# Fitting an antibody to a glutaredoxin domain

How do you grip a surface where charged and oily side chains sit side by side? Covering a charge means paying for the water it loses, while a hydrophobic patch calls for a partner of matching shape. Our target, a glutaredoxin domain-containing protein from Bacillota, poses both problems at once.

Here is the target: MKKVIIYTQETCPPCHAEKLWFNENGIEYEERDIRKNDQYLQELIELGAAATPATIIQAENSEEVILGFDQAKLAQVLGV

And here is our starting antibody Fv: VH: QVQLVQSGAEVKKPGASVKVSCKASGYTFKKDDIHWVRQAPGQGLEWMGNINNVLGFTNYAEKFKNRVTMTRDTSISTAYMELSRLRSDDTAVYYCARDDVDLGLDYWGQGTLVTVSS VL: DIVMTQSPLSLPVTPGEPASISCRSSQNLLDVDGNTNLEWYLQKPGQSPQLLIYKVSNRFSGVPDRFSGSGSGTDFTLKISRVEAEDVGVYYCFQLHISGLTFGQGTKVEIK

Predicted structure:
Amino acid sequence: MKKVIIYTQETCPPCHAEKLWFNENGIEYEERDIRKNDQYLQELIELGAAATPATIIQAENSEEVILGFDQAKLAQVLGV
Amino acid sequence: QVQLVQSGAEVKKPGASVKVSCKASGYTFKKDDIHWVRQAPGQGLEWMGNINNVLGFTNYAEKFKNRVTMTRDTSISTAYMELSRLRSDDTAVYYCARDDVDLGLDYWGQGTLVTVSS
Amino acid sequence: DIVMTQSPLSLPVTPGEPASISCRSSQNLLDVDGNTNLEWYLQKPGQSPQLLIYKVSNRFSGVPDRFSGSGSGTDFTLKISRVEAEDVGVYYCFQLHISGLTFGQGTKVEIK
Repeated sequence: MKKVIIYTQETCPPCHAEKLWFNENGIEYEERDIRKNDQYLQELIELGAAATPATIIQAENSEEVILGFDQAKLAQVLGV
Repeated sequence: QVQLVQSGAEVKKPGASVKVSCKASGYTFKKDDIHWVRQAPGQGLEWMGNINNVLGFTNYAEKFKNRVTMTRDTSISTAYMELSRLRSDDTAVYYCARDDVDLGLDYWGQGTLVTVSS
Repeated sequence: DIVMTQSPLSLPVTPGEPASISCRSSQNLLDVDGNTNLEWYLQKPGQSPQLLIYKVSNRFSGVPDRFSGSGSGTDFTLKISRVEAEDVGVYYCFQLHISGLTFGQGTKVEIK
């Protein structure tokens, strides 16, 4: 079972596109809006990300960080 | 009170670049994004892009993506929009506006007229 | 990009009468969080635009209650229950969605 976390903000069209893609593919996710919680902004910076969206995909023995809405990479990692 | 003050009017030749500034006061600059919107004479509003003041990342309208650069200097609470390879149809008033996280573009600058003439 | 189509483009009004402006989007504006980021702006003659309505129906601070917004999906309406002379100007709808941020072409409200 993979856990999906997405860092977002409201004025971010690719963030909205990624969330739509998750919903269309039945992917559950935890959203972390960086403008509403300074801790989420700090987490984004610590990931080495310079923009939203940023996605963490956690599995039993692995963690993938995907920067931007990289649909091909997301599909590969999530097996869709 | 929140205030956005823009740099003065500019006259440019085709092929040149222009950089418009937008100085913010009356709020914590880095917490909100700055948007740039232009209006050609007698025309409607056209969204150009925005910049996140904390991280400096940008989102540009496709029409401007290859000619616009938006930056900011948080130390002086100022956002910048630079438009390159100017054409006569870039003649417009250029506005900056604050994007409040819970609202919309709630405060606007006074506008900067950029005239591009041969 | 999402195209926002306003109608009418020109709206002559008599003070004291109601006015209604339509805004239609080329795509459903309901986002994955159940929000619709549809806003209305007024640009009075010689002035910068000002925010009137955000998230379809919420009046911005200081906006008179004669202004109301409604709609969902692709169809949105701004209503002025009793137009006053100070309401003249160009009204714009504006949206944020996965396809970007775009303004409608504007509706010029003027006294006839």

Every structure and every effect on binding comes from a computer prediction, and none is measured. Numbering runs sequentially along each chain. Antibody residues carry HC or LC, for heavy or light chain, and unprefixed residues belong to the target.

At the start, HC D32, HC D33 and HC D99 form salt bridges with R35. HC V54 and HC L55 lean against L41, while the light chain lies along the helix running from P13 through L20. This design is the current lead until a mutant beats it.

## Mutant 1

HC D32T + HC F57K + HC V101Y + LC D31E is predicted to make the antibody far less potent at binding than the current lead. The mutant gives up the salt bridge from HC D32 to R35, puts a charge where HC F57 covers Q9, A50 and A51, and adds bulk beside R35 and K36. LC D31 only grazes H16. No reliable complex emerges, so we cannot separate these effects.

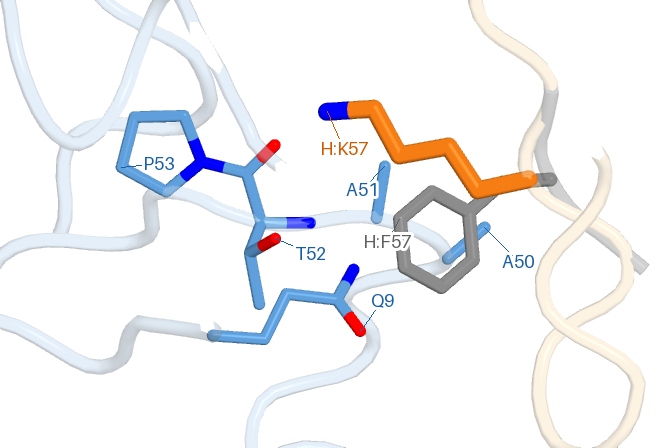
HC F57K is overlaid on the earlier pose near Q9, A50 and A51, with the old side chain gray, the new one orange and the target residues blue. Only one of the repeated predictions is pictured each time, with dashes for its possible hydrogen bonds; only those that persist from model to model count as bonds in the text.

## Mutant 2

Applied to the current lead, HC D32E + HC N52F + HC F57I + LC L96V strongly favors predicted binding. Where HC N52 hardly reaches Q9, phenylalanine nestles against Q9, I34, R35 and L41. HC I57 still covers A50 and A51, while HC E32 loses the salt bridge and LC V96 loosens its contact with E10 and T11.

Elsewhere, HC K31 pairs with D38, HC N50 hydrogen-bonds to the T11 backbone, and HC L55 reaches L44. Burial of nonpolar surface by the new ring is a plausible contributor, though it is not isolated here. We carry all four substitutions forward.

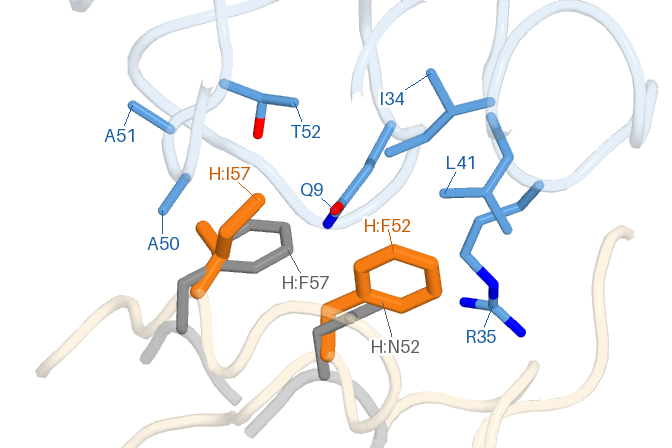
HC F57I and HC N52F appear with Q9, I34, R35, L41, A50 and A51.

## Mutant 3

In HC F52H + HC V54I + HC I57Y + HC D102Y, modelled recognition is far poorer than in the current lead. A more polar ring replaces HC F52, larger side chains replace those facing L41, A50 and A51, and the acid paired with K36 goes. Crowding is possible, but the mutant's placement is too uncertain to tell.

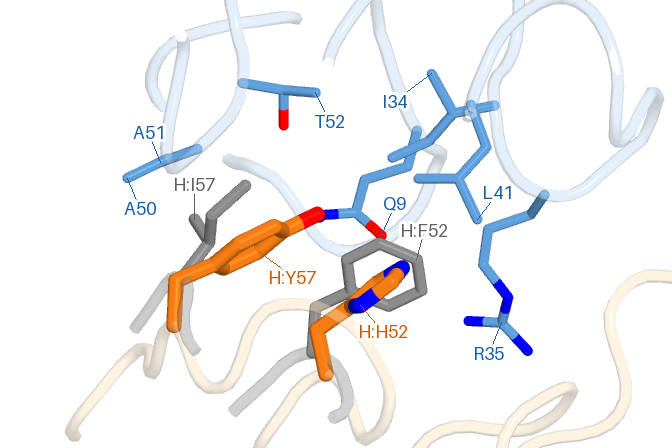
HC I57Y and HC F52H are shown near I34, R35, L41, A50 and A51.

## Mutant 4

According to the prediction, HC V54H + LC D33I binds far worse than the current lead. We trade a hydrophobic neighbor of L41 for a polar one, and the acidic partner of K19 for a hydrocarbon. Without a trustworthy structure, we can only infer that these mismatches outweigh any relief of repulsion between LC D33 and E31.

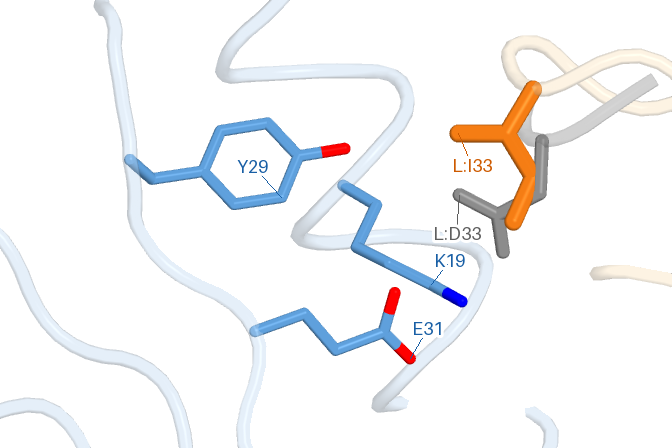
LC D33I is drawn with K19, Y29 and E31.

## Mutant 5

HC K31D + HC E32W + HC D99T + LC G100F is expected to leave the antibody far less potent at binding. The charge facing D38 turns negative, and we remove HC D99, which ties T11 and R35 to the antibody. Large rings also replace residues that just brush R35 and P13. Any of these could hurt, and no dependable binding geometry is found.

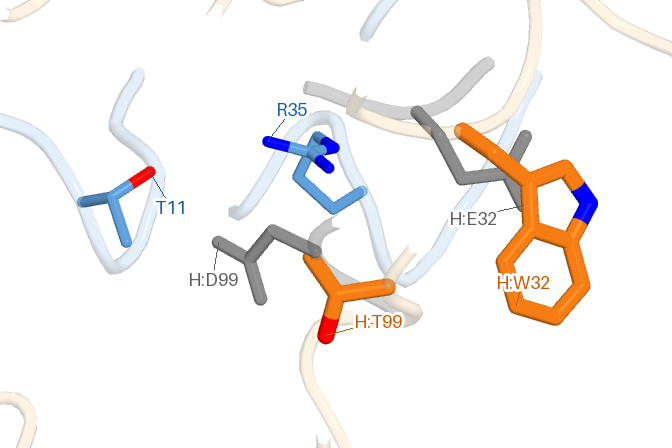
HC D99T and HC E32W appear beside T11 and R35.

## Mutant 6

Introducing HC H35Q + HC N59L + HC D102K + LC G100I strongly disfavors computed binding. In the current lead, HC H35 rests on T11, HC N59 and LC G100 border P13, and HC D102 pairs with K36. Lysine could repel K36 and isoleucine could crowd P13, but the complex is too poorly defined to check.

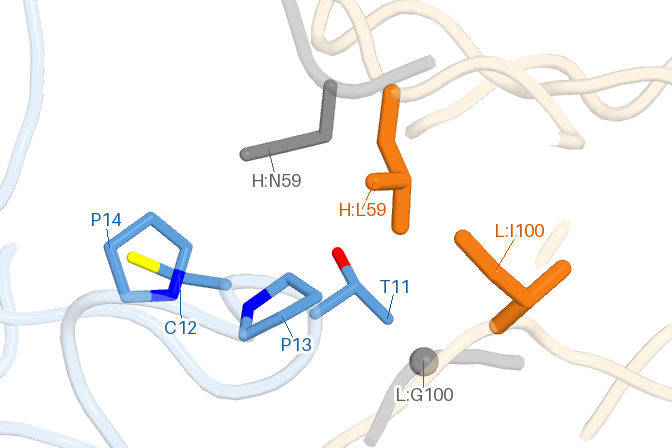
HC N59L and LC G100I are shown with T11, C12, P13 and P14.

## Mutant 7

With HC F52N + LC D31N, predicted recognition is poorer than in the current lead. The restored HC N52 hydrogen-bonds to Q9 but abandons I34, R35 and L41. LC N31 removes an acid near E10, while the links from HC D33 to T11 and from LC D33 to K19 disappear. Together with mutant 2, this suggests that the ring's broad packing is worth more than a hydrogen bond.

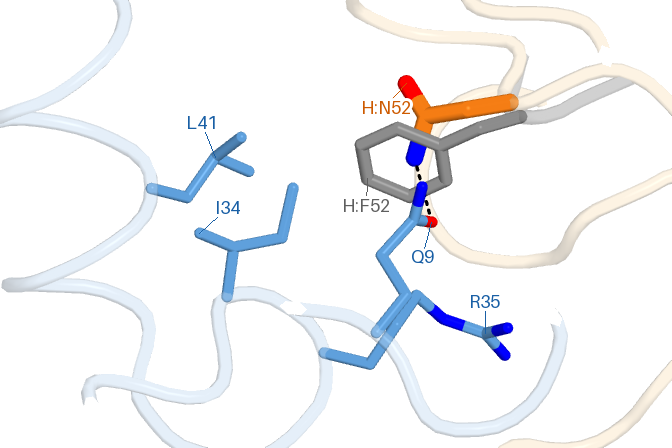
HC F52N is drawn among Q9, I34, R35 and L41.

## Mutant 8

The prediction has LC V32I + LC N35H binding worse than the current lead. LC I32 keeps K19 but exchanges L20 for N23, leaving LC A17-facing neighbor I98 to pick up L20. LC H35 loses a faint contact with E10. These small shifts do not clearly explain the decline.

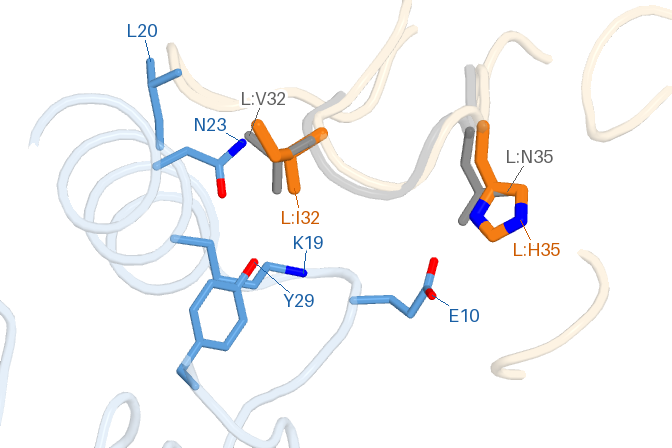
LC V32I and LC N35H appear with E10, K19, L20 and N23.

## Mutant 9

HC L55F + HC I57V + HC V101L + LC L101T makes for a far weaker binder in the calculation. The heavy-chain positions stay hydrophobic but change shape against L41, L44 and I45, against A50 and A51, and against R35 and K36. P13 loses its leucine partner. Perhaps shape matters as much as oiliness, although we have no reliable arrangement to inspect.

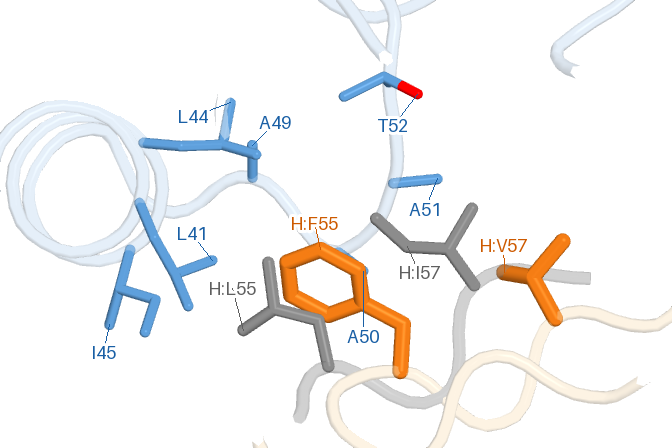
HC L55F and HC I57V are shown near L41, L44, I45, A50 and A51.

## Mutant 10

Applied to the current lead, HC D102F + LC N37T is predicted to be roughly binding-neutral. HC F102 lies against K36 in place of a salt bridge. E10 loses its hydrogen bond from LC N37 but gains a salt bridge with LC K55. The trades may cancel, and we keep neither substitution.

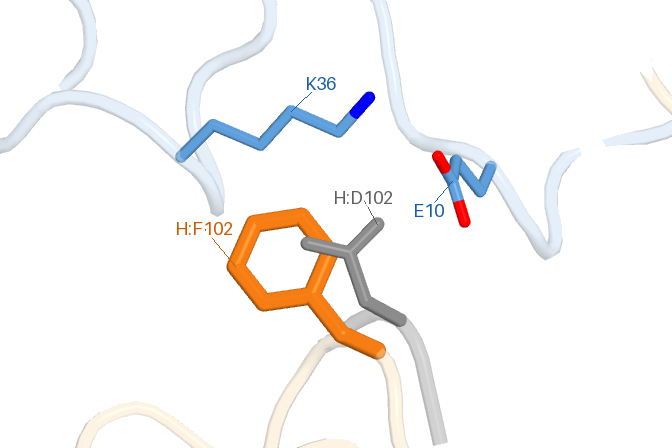
HC D102F is drawn with E10 and K36.

## Mutant 11

In HC L55S + HC D99T, computed recognition falls far below that of the current lead. Serine is probably too small and polar to cover L41, L44 and I45, and threonine cannot form a salt bridge with R35. Either loss could explain why no convincing complex is found.

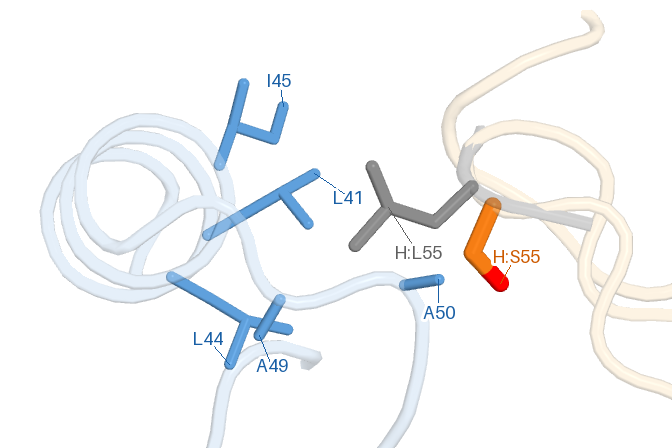
HC L55S appears beside L41, L44 and I45.

## Mutant 12

According to the prediction, HC F52S + HC V101L + LC V32Y + LC N35D binds far worse than the current lead. We remove the ring beside I34, enlarge the residues facing K36 and L20, and place an acid near E10. Lost packing, crowding and repulsion are all candidates, since the mutant's position remains unresolved.

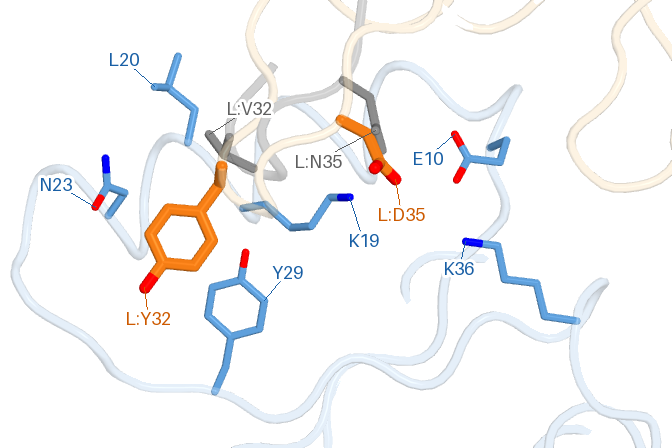
LC V32Y and LC N35D are shown with E10, K19, L20 and N23.

## Mutant 13

HC D33W + HC D102Y is predicted to make the antibody less potent at binding. HC W33 hydrogen-bonds to Q9 and T11. HC Y102 spreads over E10, T11, R35 and K36, hydrogen-bonding to the E10 backbone and the target's own D33.

Why doesn't that pay? The replaced acids' salt bridges to R35 and K36 are gone, HC H35 and HC N50 let go of T11, and HC F52 leaves L41. The new rings may be displacing more useful contacts.

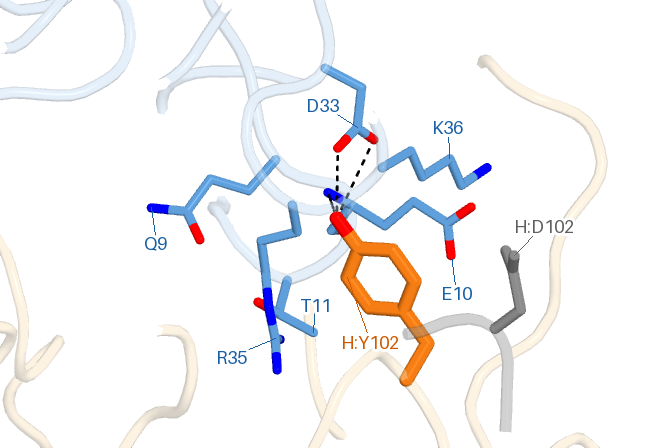
HC D102Y is drawn among target residues E10, T11, D33, R35 and K36.

## Mutant 14

Applied to the current lead, HC D33N + LC I98A favors modelled binding. HC N33 gives up the salt bridge but stays against R35, keeps its hydrogen bond to T11 and adds another to Q9. LC A98 still meets H16 and A17, and LC V96 settles onto T11. Better hydrogen bonding or reduced bulk could be responsible. Both substitutions go forward.

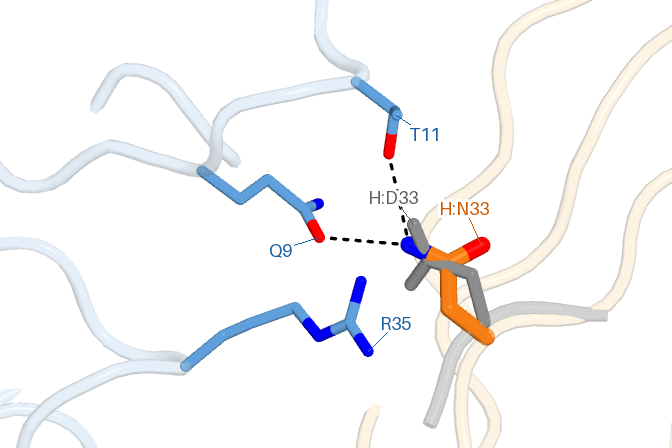
HC D33N appears with Q9, T11 and R35.

## Mutant 15

In HC D100E + LC N37L, predicted recognition improves over the current lead. HC E100, like the aspartate before it, only skims R35. LC L37 packs against E10 instead of hydrogen-bonding to it, and LC D31 comes to rest on H16. Closer packing may offset a new, unfavorable approach of HC D102 to E10. We keep both substitutions.

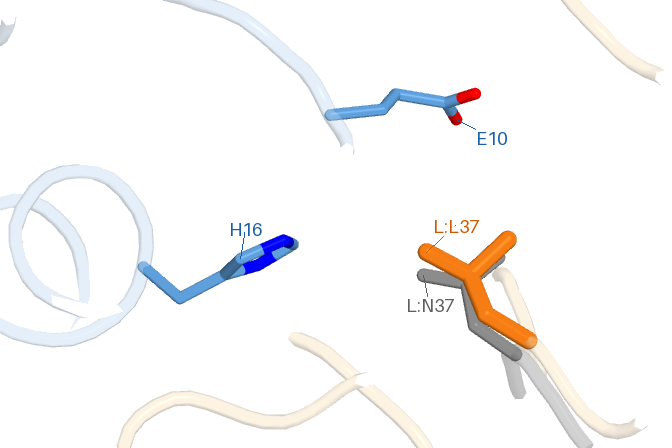
LC N37L is shown with E10 and H16.

## Mutant 16

The prediction has HC E32W + LC L101Y binding far worse than the current lead. HC W32 engages R35 no more than glutamate does. LC Y101 stays on P13 and hydrogen-bonds to the T11 backbone, while HC K31 and HC D99 gain contacts with R35 and T11, respectively. However, HC H35 and HC N50 lose T11, and HC N59 loses P13. Tyrosine may be intruding on its neighbors, though tryptophan could share the blame.

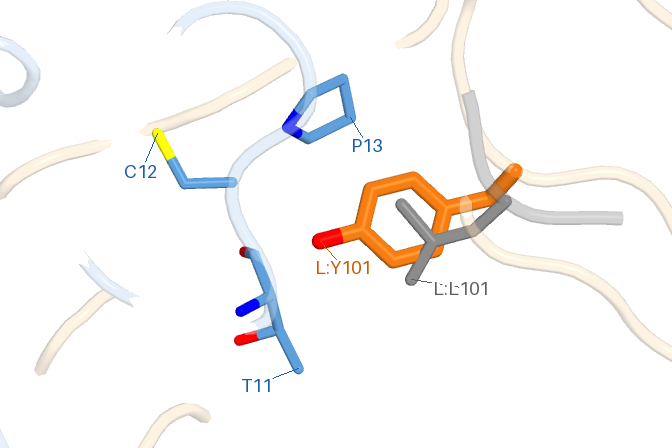
LC L101Y is drawn beside T11, C12 and P13.

## What this target asks of a binder

The best design is mutant 15, predicted to bind far better than the start, with a confidently modelled interface. It carries HC D32E + HC D33N + HC N52F + HC F57I + HC D100E + LC N37L + LC L96V + LC I98A.

Here is its sequence: VH: QVQLVQSGAEVKKPGASVKVSCKASGYTFKKENIHWVRQAPGQGLEWMGNIFNVLGITNYAEKFKNRVTMTRDTSISTAYMELSRLRSDDTAVYYCARDEVDLGLDYWGQGTLVTVSS VL: DIVMTQSPLSLPVTPGEPASISCRSSQNLLDVDGNTLLEWYLQKPGQSPQLLIYKVSNRFSGVPDRFSGSGSGTDFTLKISRVEAEDVGVYYCFQVHASGLTFGQGTKVEIK

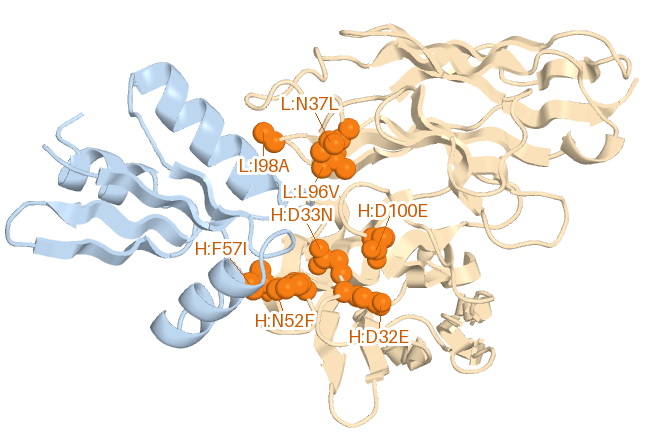
The final complex shows the target in pale blue and the antibody in pale orange, with side chains changed from the start as orange spheres.

The predictions favor a fitted hydrophobic cluster: phenylalanine at HC 52 against Q9, I34, R35 and L41, with aliphatic HC V54, HC L55 and HC I57 covering L41, L44, A50 and A51. Around it they favor complementary charges, with HC D99 on R35, HC K31 on D38 and LC D33 on K19. T11 suits the polar group of HC N33, HC H35 and HC N50. On the light chain, they favor modest nonpolar side chains: LC L37 on E10, LC V96 on T11, LC L101 on P13, and LC A98 and LC V32 along the helix.

Some salt bridges appear dispensable, since those from HC 32 and HC 33 are lost in improved mutants. And because substitutions always come in groups here, every preference at a single position is an inference. With that caution, the predictions argue against reversing paired charges, making the hydrophobic cluster polar, or adding large rings that disturb the contacts around T11.